Scientist: The target is a colicin D immunity protein domain-containing protein from Eubacteriales, possibly just one domain of it: MKKIRSLLELMQKNIENGYKSEHAFSTLIEDYIHDNFWQINEENEDVATYLNDDVLDICEQTELGLEGTQFRTEVVEAYHKLLKMAEMIGEAGAR

The starting design is a 63-residue minibinder: NLSSSEGLKEAIKRTFEQAKSGEAVEKLKEAFEALEKSDLSEHEKRRRLREVFKELWKVVKAA

Predicted starting complex, target first:
């Protein structure tokens, strides 16, 4: 639960406070996922699968320097889906 | 503008350790090794390494 919560905090901070660029934010997410993937999988296999299947694709879109509103829409949606998945596991720790 | 590939490579290596042997796993291993030795730019290597990781993870989860 610790690794997933830290990812959610990283995402929330950048969504709410802003990010330098889509590529910079996506790089932070991707590096975190890869650095911690198997710990995330131990905490919640469904979260690990969603990160690998969908979230990494969102991050990959920013590598060519393409700008667009699609990245923000998709990363915010991903954040909310991850929150929902994490609530199923860490309900007692939410407070 | 350089991104680190260290975490991605380590994630791939750990996933190979979890994978059951088989034709799909061996082909992905060959692709991984070829990418590490290639002359591709760091951006192209990272893009292709992501594809290796995605496919390998699918194989591990399906088993």
């Amino acid at each position: 639960m610790k690794k997933i919560r830290s990812l959610l905090e990283l995402m929330q901070k950048n969504i709410e406070n802003g990010y330098k660029s889509e590529h910079a934010f996506s790089t932070l997410i991707e590096d975190y996922i890869h650095d911690n993937f198997w710990q995330i999988n131990e905490e919640n296999e469904d979260v690990a699968t969603y990160l690998n299947d969908d979230v990494l694709d969102i991050c990959e879109q920013t590598e060519l320097g393409l700008e667009g509103t699609q990245f923000r829409t998709e990363v915010v949606e991903a954040y909310h889906k991850l929150l929902k998945m994490a609530e199923m596991i860490g309900e007692a720790g939410a407070r | 503008n350089l991104s680190s590939s260290e975490g991605l490579k380590e994630a791939i290596k750990r996933t190979f350790e979890q994978a059951k042997s088989g034709e799909a796993v061996e082909k992905l291993k060959e692709a991984f090794e070829a990418l590490e030795k290639s002359d591709l730019s760091e951006h192209e290597k990272r893009r292709r390494l992501r594809e290796v990781f995605k496919e390998l993870w699918k194989v591990v989860k399906a088993a």

How does it sit?

Colleague: Its first and third helices lie against an acidic, helical face with an aromatic patch. Binder Leu8 and Phe53 rest on target His34, while binder Thr15, Gln18, Trp57 and Val60 surround target Trp38. Binder Arg46, Arg50, Lys54 and Lys61 form salt bridges with the target's carboxylates. Structures and outcomes here are all computed, with a prediction rather than an assay behind each verdict.

Scientist: What does Gly22→Ser do to binding?

Colleague: Predicted binding is essentially unchanged. Neither residue keeps a contact with the target from this binder loop, and the starting design remains the incumbent.

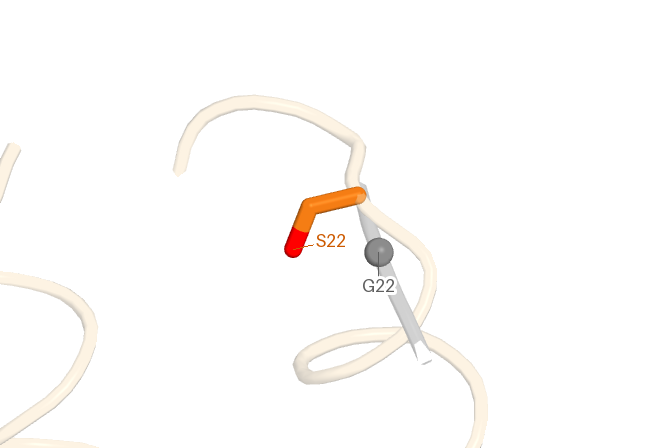
Gly22→Ser, with no target residue near enough to draw; close-ups show old side chains in gray, new ones in orange and target residues in blue. Throughout, dashed lines are the polar contacts of just the one model drawn; only those that persist from model to model count as bonds in the text.

Scientist: Does Gly7→Arg improve recognition of the target?

Colleague: Yes, predicted recognition improves greatly. The glycine, in the binder's first helix, only grazes target His34 and Asp35. Arginine lies against target Asp31 and Asp35 and forms salt bridges with both, so a long, positive side chain appears to suit this acidic pair. This mutant becomes the incumbent.

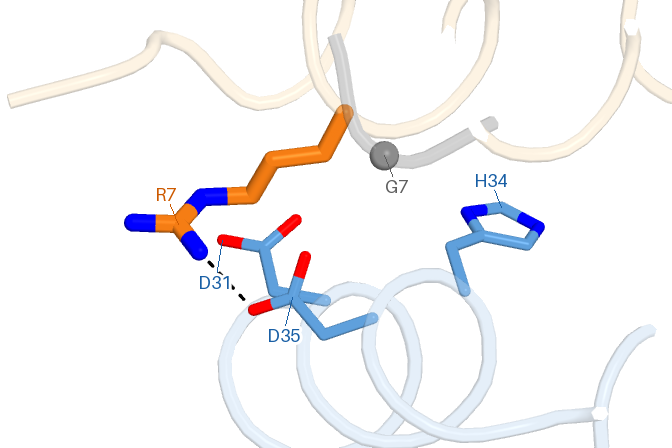
Gly7→Arg beside target Asp31, His34 and Asp35.

Scientist: Quick check on Arg7→Ser + Gln18→His + Glu51→Lys: gain, loss, or wash?

Colleague: A predicted loss. Serine trades both salt bridges for a hydrogen bond to target Asp35. Histidine rests on target Trp38 as glutamine does, and lysine removes a like-charge pairing with target Glu60 without finding a partner. Binder Lys54 also loses target Leu56 and Glu60, so the cause isn't isolated.

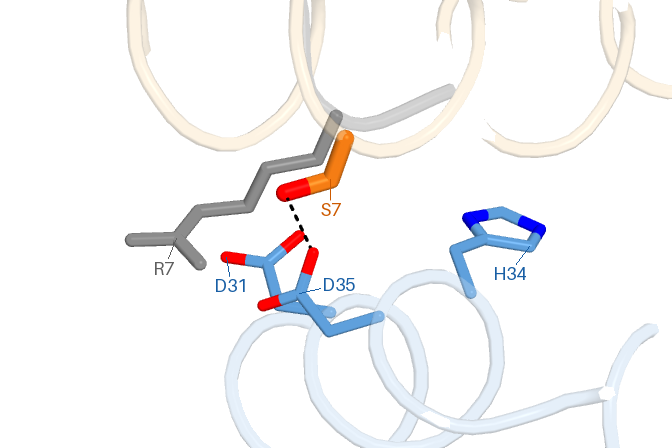
Arg7→Ser with target Asp31, His34 and Asp35.

Scientist: What consequence does Arg7→Ser have alone?

Colleague: Predicted binding becomes much weaker. The short, neutral serine again hydrogen-bonds to target Asp35, apparently a poor replacement for two salt bridges. The contacts don't establish why the triple mutant suffers less.

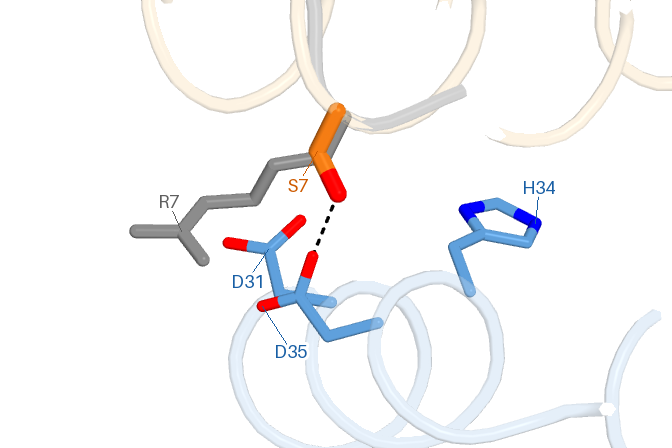
Arg7→Ser near target Asp31, His34 and Asp35.

Scientist: Does Ser4→His + Leu8→Thr + Val60→Phe improve recognition?

Colleague: No, modelled recognition worsens sharply, and the pose shifts. Binder Ser4 hydrogen-bonds to target Asp31, whereas histidine engages a patch including target Ser26, Glu30 and Glu63. Threonine loses leucine's packing against target His34, while phenylalanine, like valine, touches target Trp38. New salt bridges form elsewhere, but binder Arg7 loses its bridge to target Asp35. That may contribute, though no single substitution can be blamed.

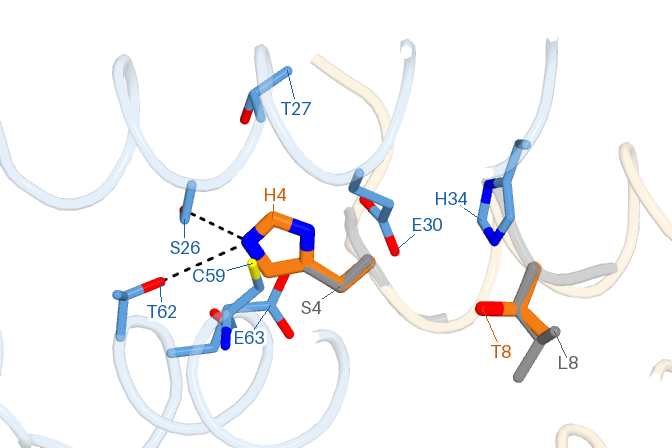
Ser4→His and Leu8→Thr, with the old binder laid onto the new pose, near target Ser26, Glu30, His34 and Glu63.

Scientist: Is Arg14→Asn a gain, a loss, or a wash?

Colleague: A predicted wash. This first-helix arginine only brushes target Asp35 and Trp38, and asparagine brushes just Trp38, so there seems little to lose. The incumbent stays.

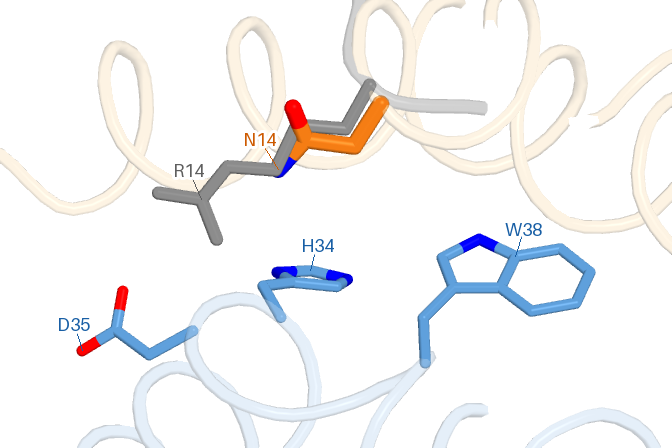
Arg14→Asn beside target His34, Asp35 and Trp38.

Scientist: How does Ser4→Ala + Arg7→Lys + Glu51→Lys affect binding?

Colleague: It is predicted to become much weaker. Alanine cannot make serine's hydrogen bond to target Asp31, and binder Lys7 keeps a salt bridge only to target Asp35. Binder Lys51 finds no lasting partner, and binder Lys54 again loses target Leu56 and Glu60. New packing on target Phe37 apparently doesn't compensate.

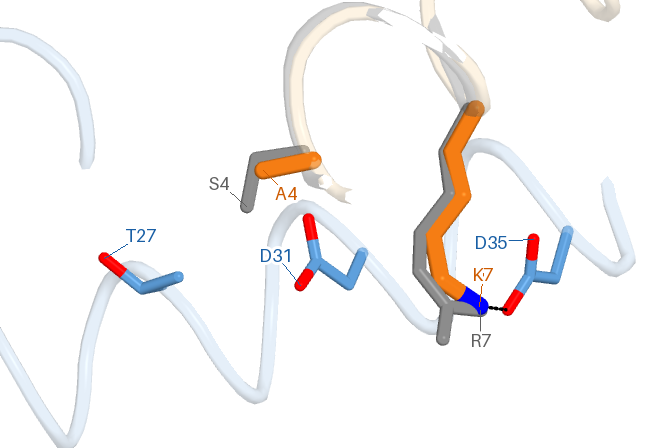
Arg7→Lys and Ser4→Ala with target Thr27, Asp31 and Asp35.

Scientist: Does Arg7→Lys by itself improve recognition?

Colleague: No, predicted recognition is about the same, so arginine stays. Lysine still lies against target Asp31 and Asp35 and bridges to Asp35, which seems sufficient. The previous loss therefore probably involves the other substitutions, or the combination.

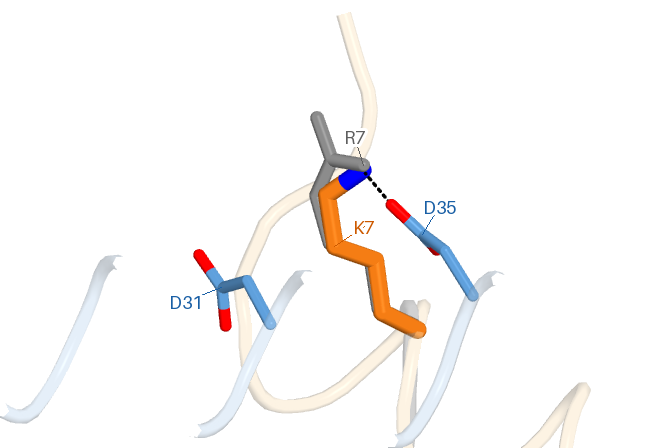
Arg7→Lys beside target Asp31 and Asp35.

Scientist: Arg7→Tyr + Arg50→Met + Lys61→His: gain, loss, or wash?

Colleague: A large predicted loss. The mutant cannot be placed reliably, so its contacts are unknown. The replaced residues form salt bridges with target Asp31, Asp35, Glu30, Glu63 and Glu45, and removing so much positive charge plausibly undermines docking on this acidic face.

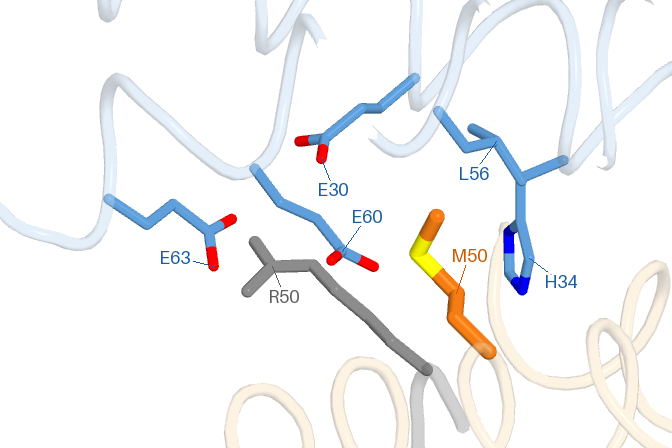
Arg50→Met with target Glu30, His34, Leu56, Glu60 and Glu63.

Scientist: What happens to binding with Thr15→Trp + Lys54→Met + Trp57→Asp?

Colleague: It is expected to weaken greatly, and no trustworthy pose emerges. In the incumbent, Thr15 hydrogen-bonds to target Trp38, Lys54 pairs with target Asp57 and Glu60, and Trp57 lies against target Phe37, Trp38 and Asn52. Disturbing any of these could matter.

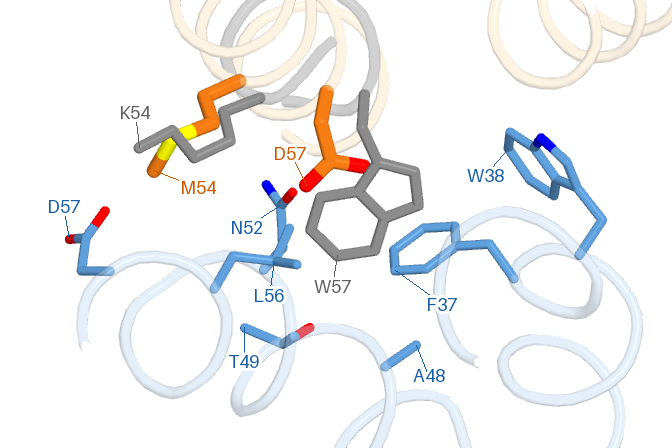
Lys54→Met and Trp57→Asp, laid onto the earlier pose, near target Phe37, Trp38, Asn52, Leu56 and Asp57.

Scientist: Does Trp57→Asp alone give better recognition?

Colleague: No, predicted recognition is far worse, again without a reliable pose. The third helix loses a large ring that covers target Phe37 and Trp38. A small carboxylate probably leaves that patch uncovered, while adding negative charge near an acidic surface.

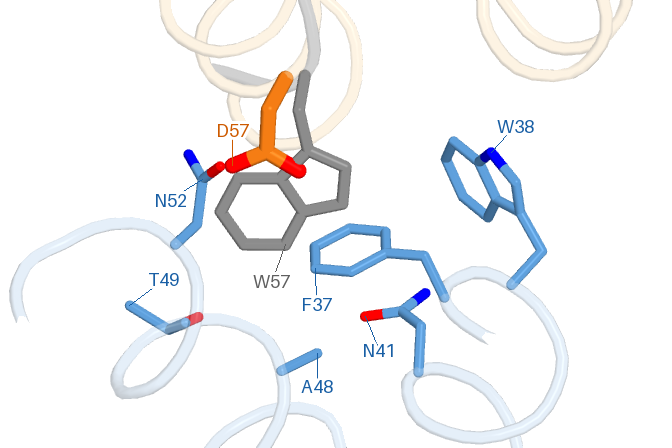
Trp57→Asp, laid onto the earlier pose, with target Phe37, Trp38, Asn41 and Asn52.

Scientist: Quick check on Lys61→Ala: gain, loss, or wash?

Colleague: A large loss in the prediction. Lysine, near the end of the third helix, forms a salt bridge with target Glu45. Alanine touches target Trp38 instead, while binder Gln18 and Val60 come off that ring. The long, charged side chain may help seat this end of the binder.

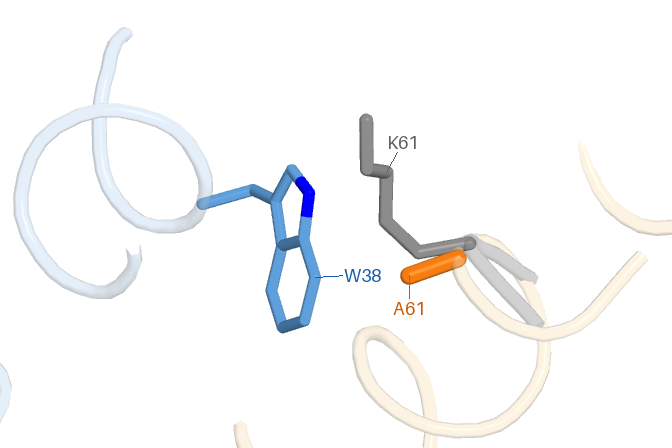
Lys61→Ala, with the old binder laid onto the new pose, beside target Trp38.

Scientist: What consequence does Ser4→Asn have?

Colleague: Computed binding becomes much weaker. Serine's hydrogen bond to target Asp31 disappears, and asparagine merely skims target Thr27, Glu30, Asp31 and Glu63. Polarity alone seems insufficient early in the first helix, where the small hydroxyl may have just the necessary reach.

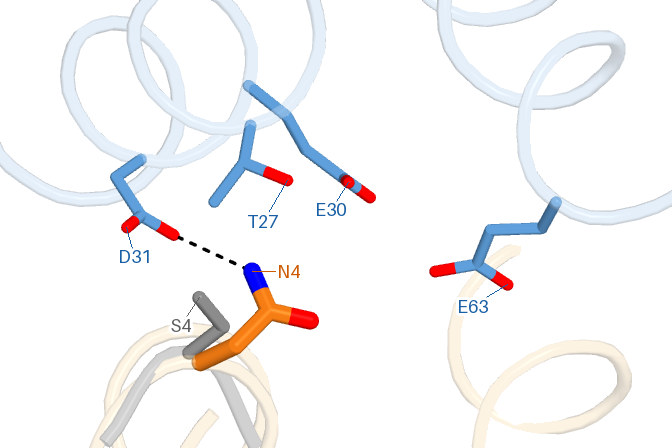
Ser4→Asn among target Thr27, Glu30, Asp31 and Glu63.

Scientist: Does Arg14→Glu + His43→Asp + Trp57→Tyr improve recognition?

Colleague: Yes, predicted recognition improves greatly. Tyrosine keeps tryptophan's packing on target Phe37, Trp38 and Asn52, adds target Asn41 and Ala48, and hydrogen-bonds to target Asn41 and Thr49. Binder Glu14 settles against target Trp38, which arginine only brushes, and binder Asp43 gives up histidine's faint contact with target Glu63.

A ring with a hydroxyl plausibly suits an aromatic patch with a polar rim, but the three substitutions share the result and all enter the incumbent. The gain comes despite lost salt bridges from binder Arg46 to target Glu30 and binder Lys61 to target Glu45, so that lysine's value may go beyond its bridge.

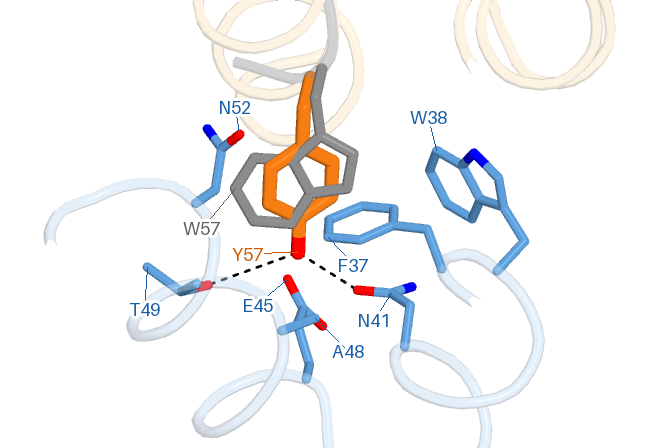
Trp57→Tyr with target Phe37, Trp38, Asn41, Ala48, Thr49 and Asn52.

Scientist: Arg7→Ser + Lys27→Arg + Tyr57→Trp: gain, loss, or wash?

Colleague: A large predicted loss. Serine forfeits the salt bridges to target Asp31 and Asp35, and tryptophan keeps the aromatic packing but lacks the hydrogen bonds to target Asn41 and Thr49. Position 27, in the binder's second helix, has no stable target contact either way, making the other two likelier causes.

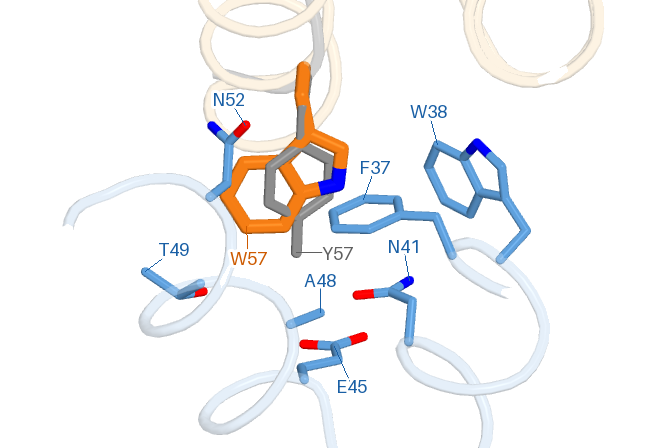
Tyr57→Trp beside target Phe37, Trp38, Asn41 and Thr49.

Scientist: What does Glu14→Arg + Tyr57→Trp + Ala62→Ser do to binding?

Colleague: Predicted binding becomes weaker. Arginine has only a glancing contact with target Trp38, tyrosine's hydrogen bonds disappear, and binder position 62 stays off the interface. With binder Arg7 intact, this suggests that Glu14, Tyr57 or both help the incumbent.

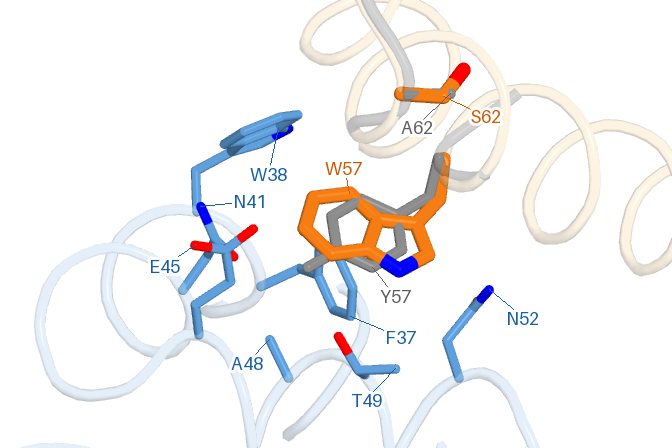
Tyr57→Trp and Ala62→Ser, with target Phe37, Trp38, Asn41 and Asn52.

Scientist: Does Arg50→His confer better recognition?

Colleague: No, modelled recognition worsens. From the third helix, arginine bridges target Glu30 and Glu63. The shorter, mostly neutral histidine instead touches target Leu56, Asp57 and Glu60, hydrogen-bonding to the last. Binder Lys54 loses target Leu56 and Glu60, and binder Glu51 nears the similarly charged target Asp57. Poorer charge pairing probably outweighs the new contacts.

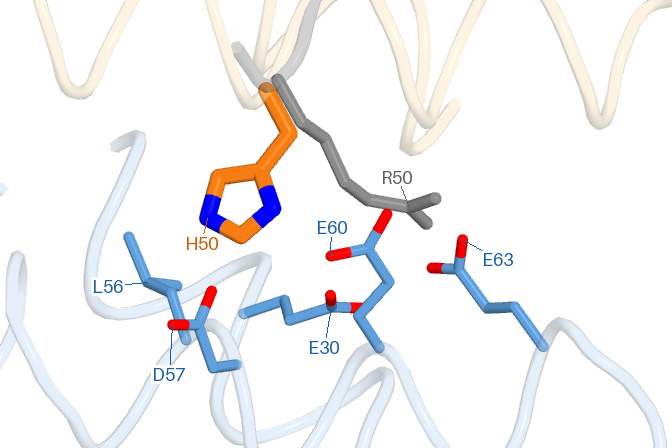
Arg50→His among target Glu30, Leu56, Asp57, Glu60 and Glu63.

Scientist: Is Asn1→Ser + Gln18→His + Leu35→Ile a gain, a loss, or a wash?

Colleague: A predicted wash, so the incumbent stays. Binder positions 1 and 35, at the tip and in the second helix, make no lasting target contact before or after. Histidine seems able to take over glutamine's packing on target Trp38.

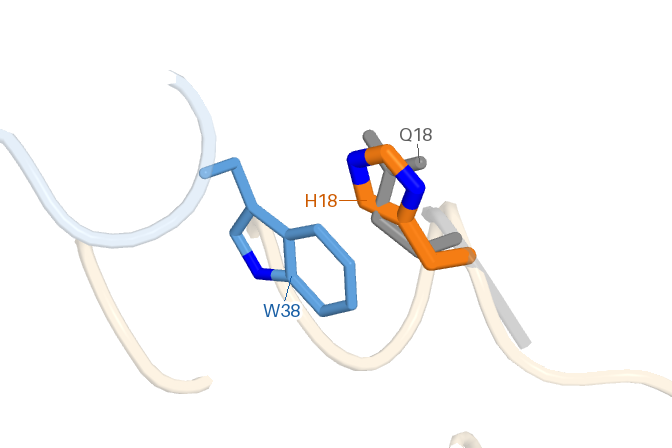
Gln18→His beside target Trp38.

Scientist: Which design is best overall?

Colleague: The one carrying Gly7→Arg + Arg14→Glu + His43→Asp + Trp57→Tyr. It has a confidently modelled interface and is predicted to bind far better than the start. Its sequence is: NLSSSERLKEAIKETFEQAKSGEAVEKLKEAFEALEKSDLSEDEKRRRLREVFKELYKVVKAA

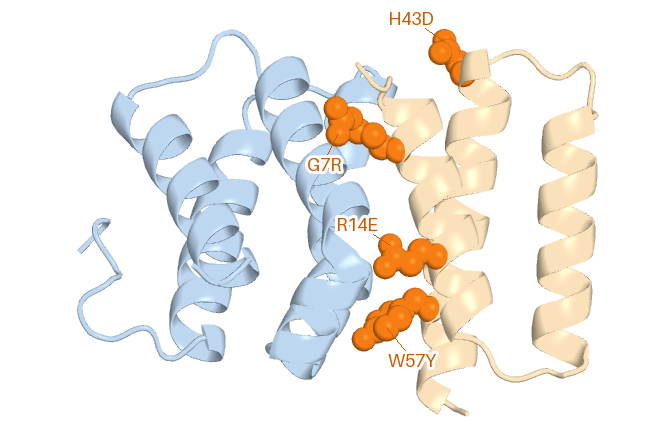
The whole final complex, with the target in pale blue, the binder in pale orange and side chains that differ from the start as orange spheres.

Scientist: So what does this target want from a binder?

Colleague: The predictions favor long, positive side chains facing its acids: arginine or lysine at binder position 7 for target Asp31 and Asp35, and arginine at 50 for target Glu30 and Glu63. They also favor keeping binder Ser4 for its hydrogen bond to target Asp31, and binder Lys61 beside target Glu45 and Thr49. Binder Lys54 pairs with target Asp57 and Glu60, though it is never changed alone.

Over target Phe37 and Trp38, they favor an aromatic ring at binder position 57, with tyrosine doing best in the company of Glu14 and Asp43. Binder Leu8, Ala11 and Phe53 cover target His34, and binder Glu14, Thr15, Gln18 and Val60 enclose target Trp38, although their separate contributions are unresolved.

On the binder, the predictions argue against aspartate at 57, serine at 7, asparagine at 4, histidine at 50 and alanine at 61, and they show little to gain from the substitutions tried at 1, 22 and 35, away from the interface.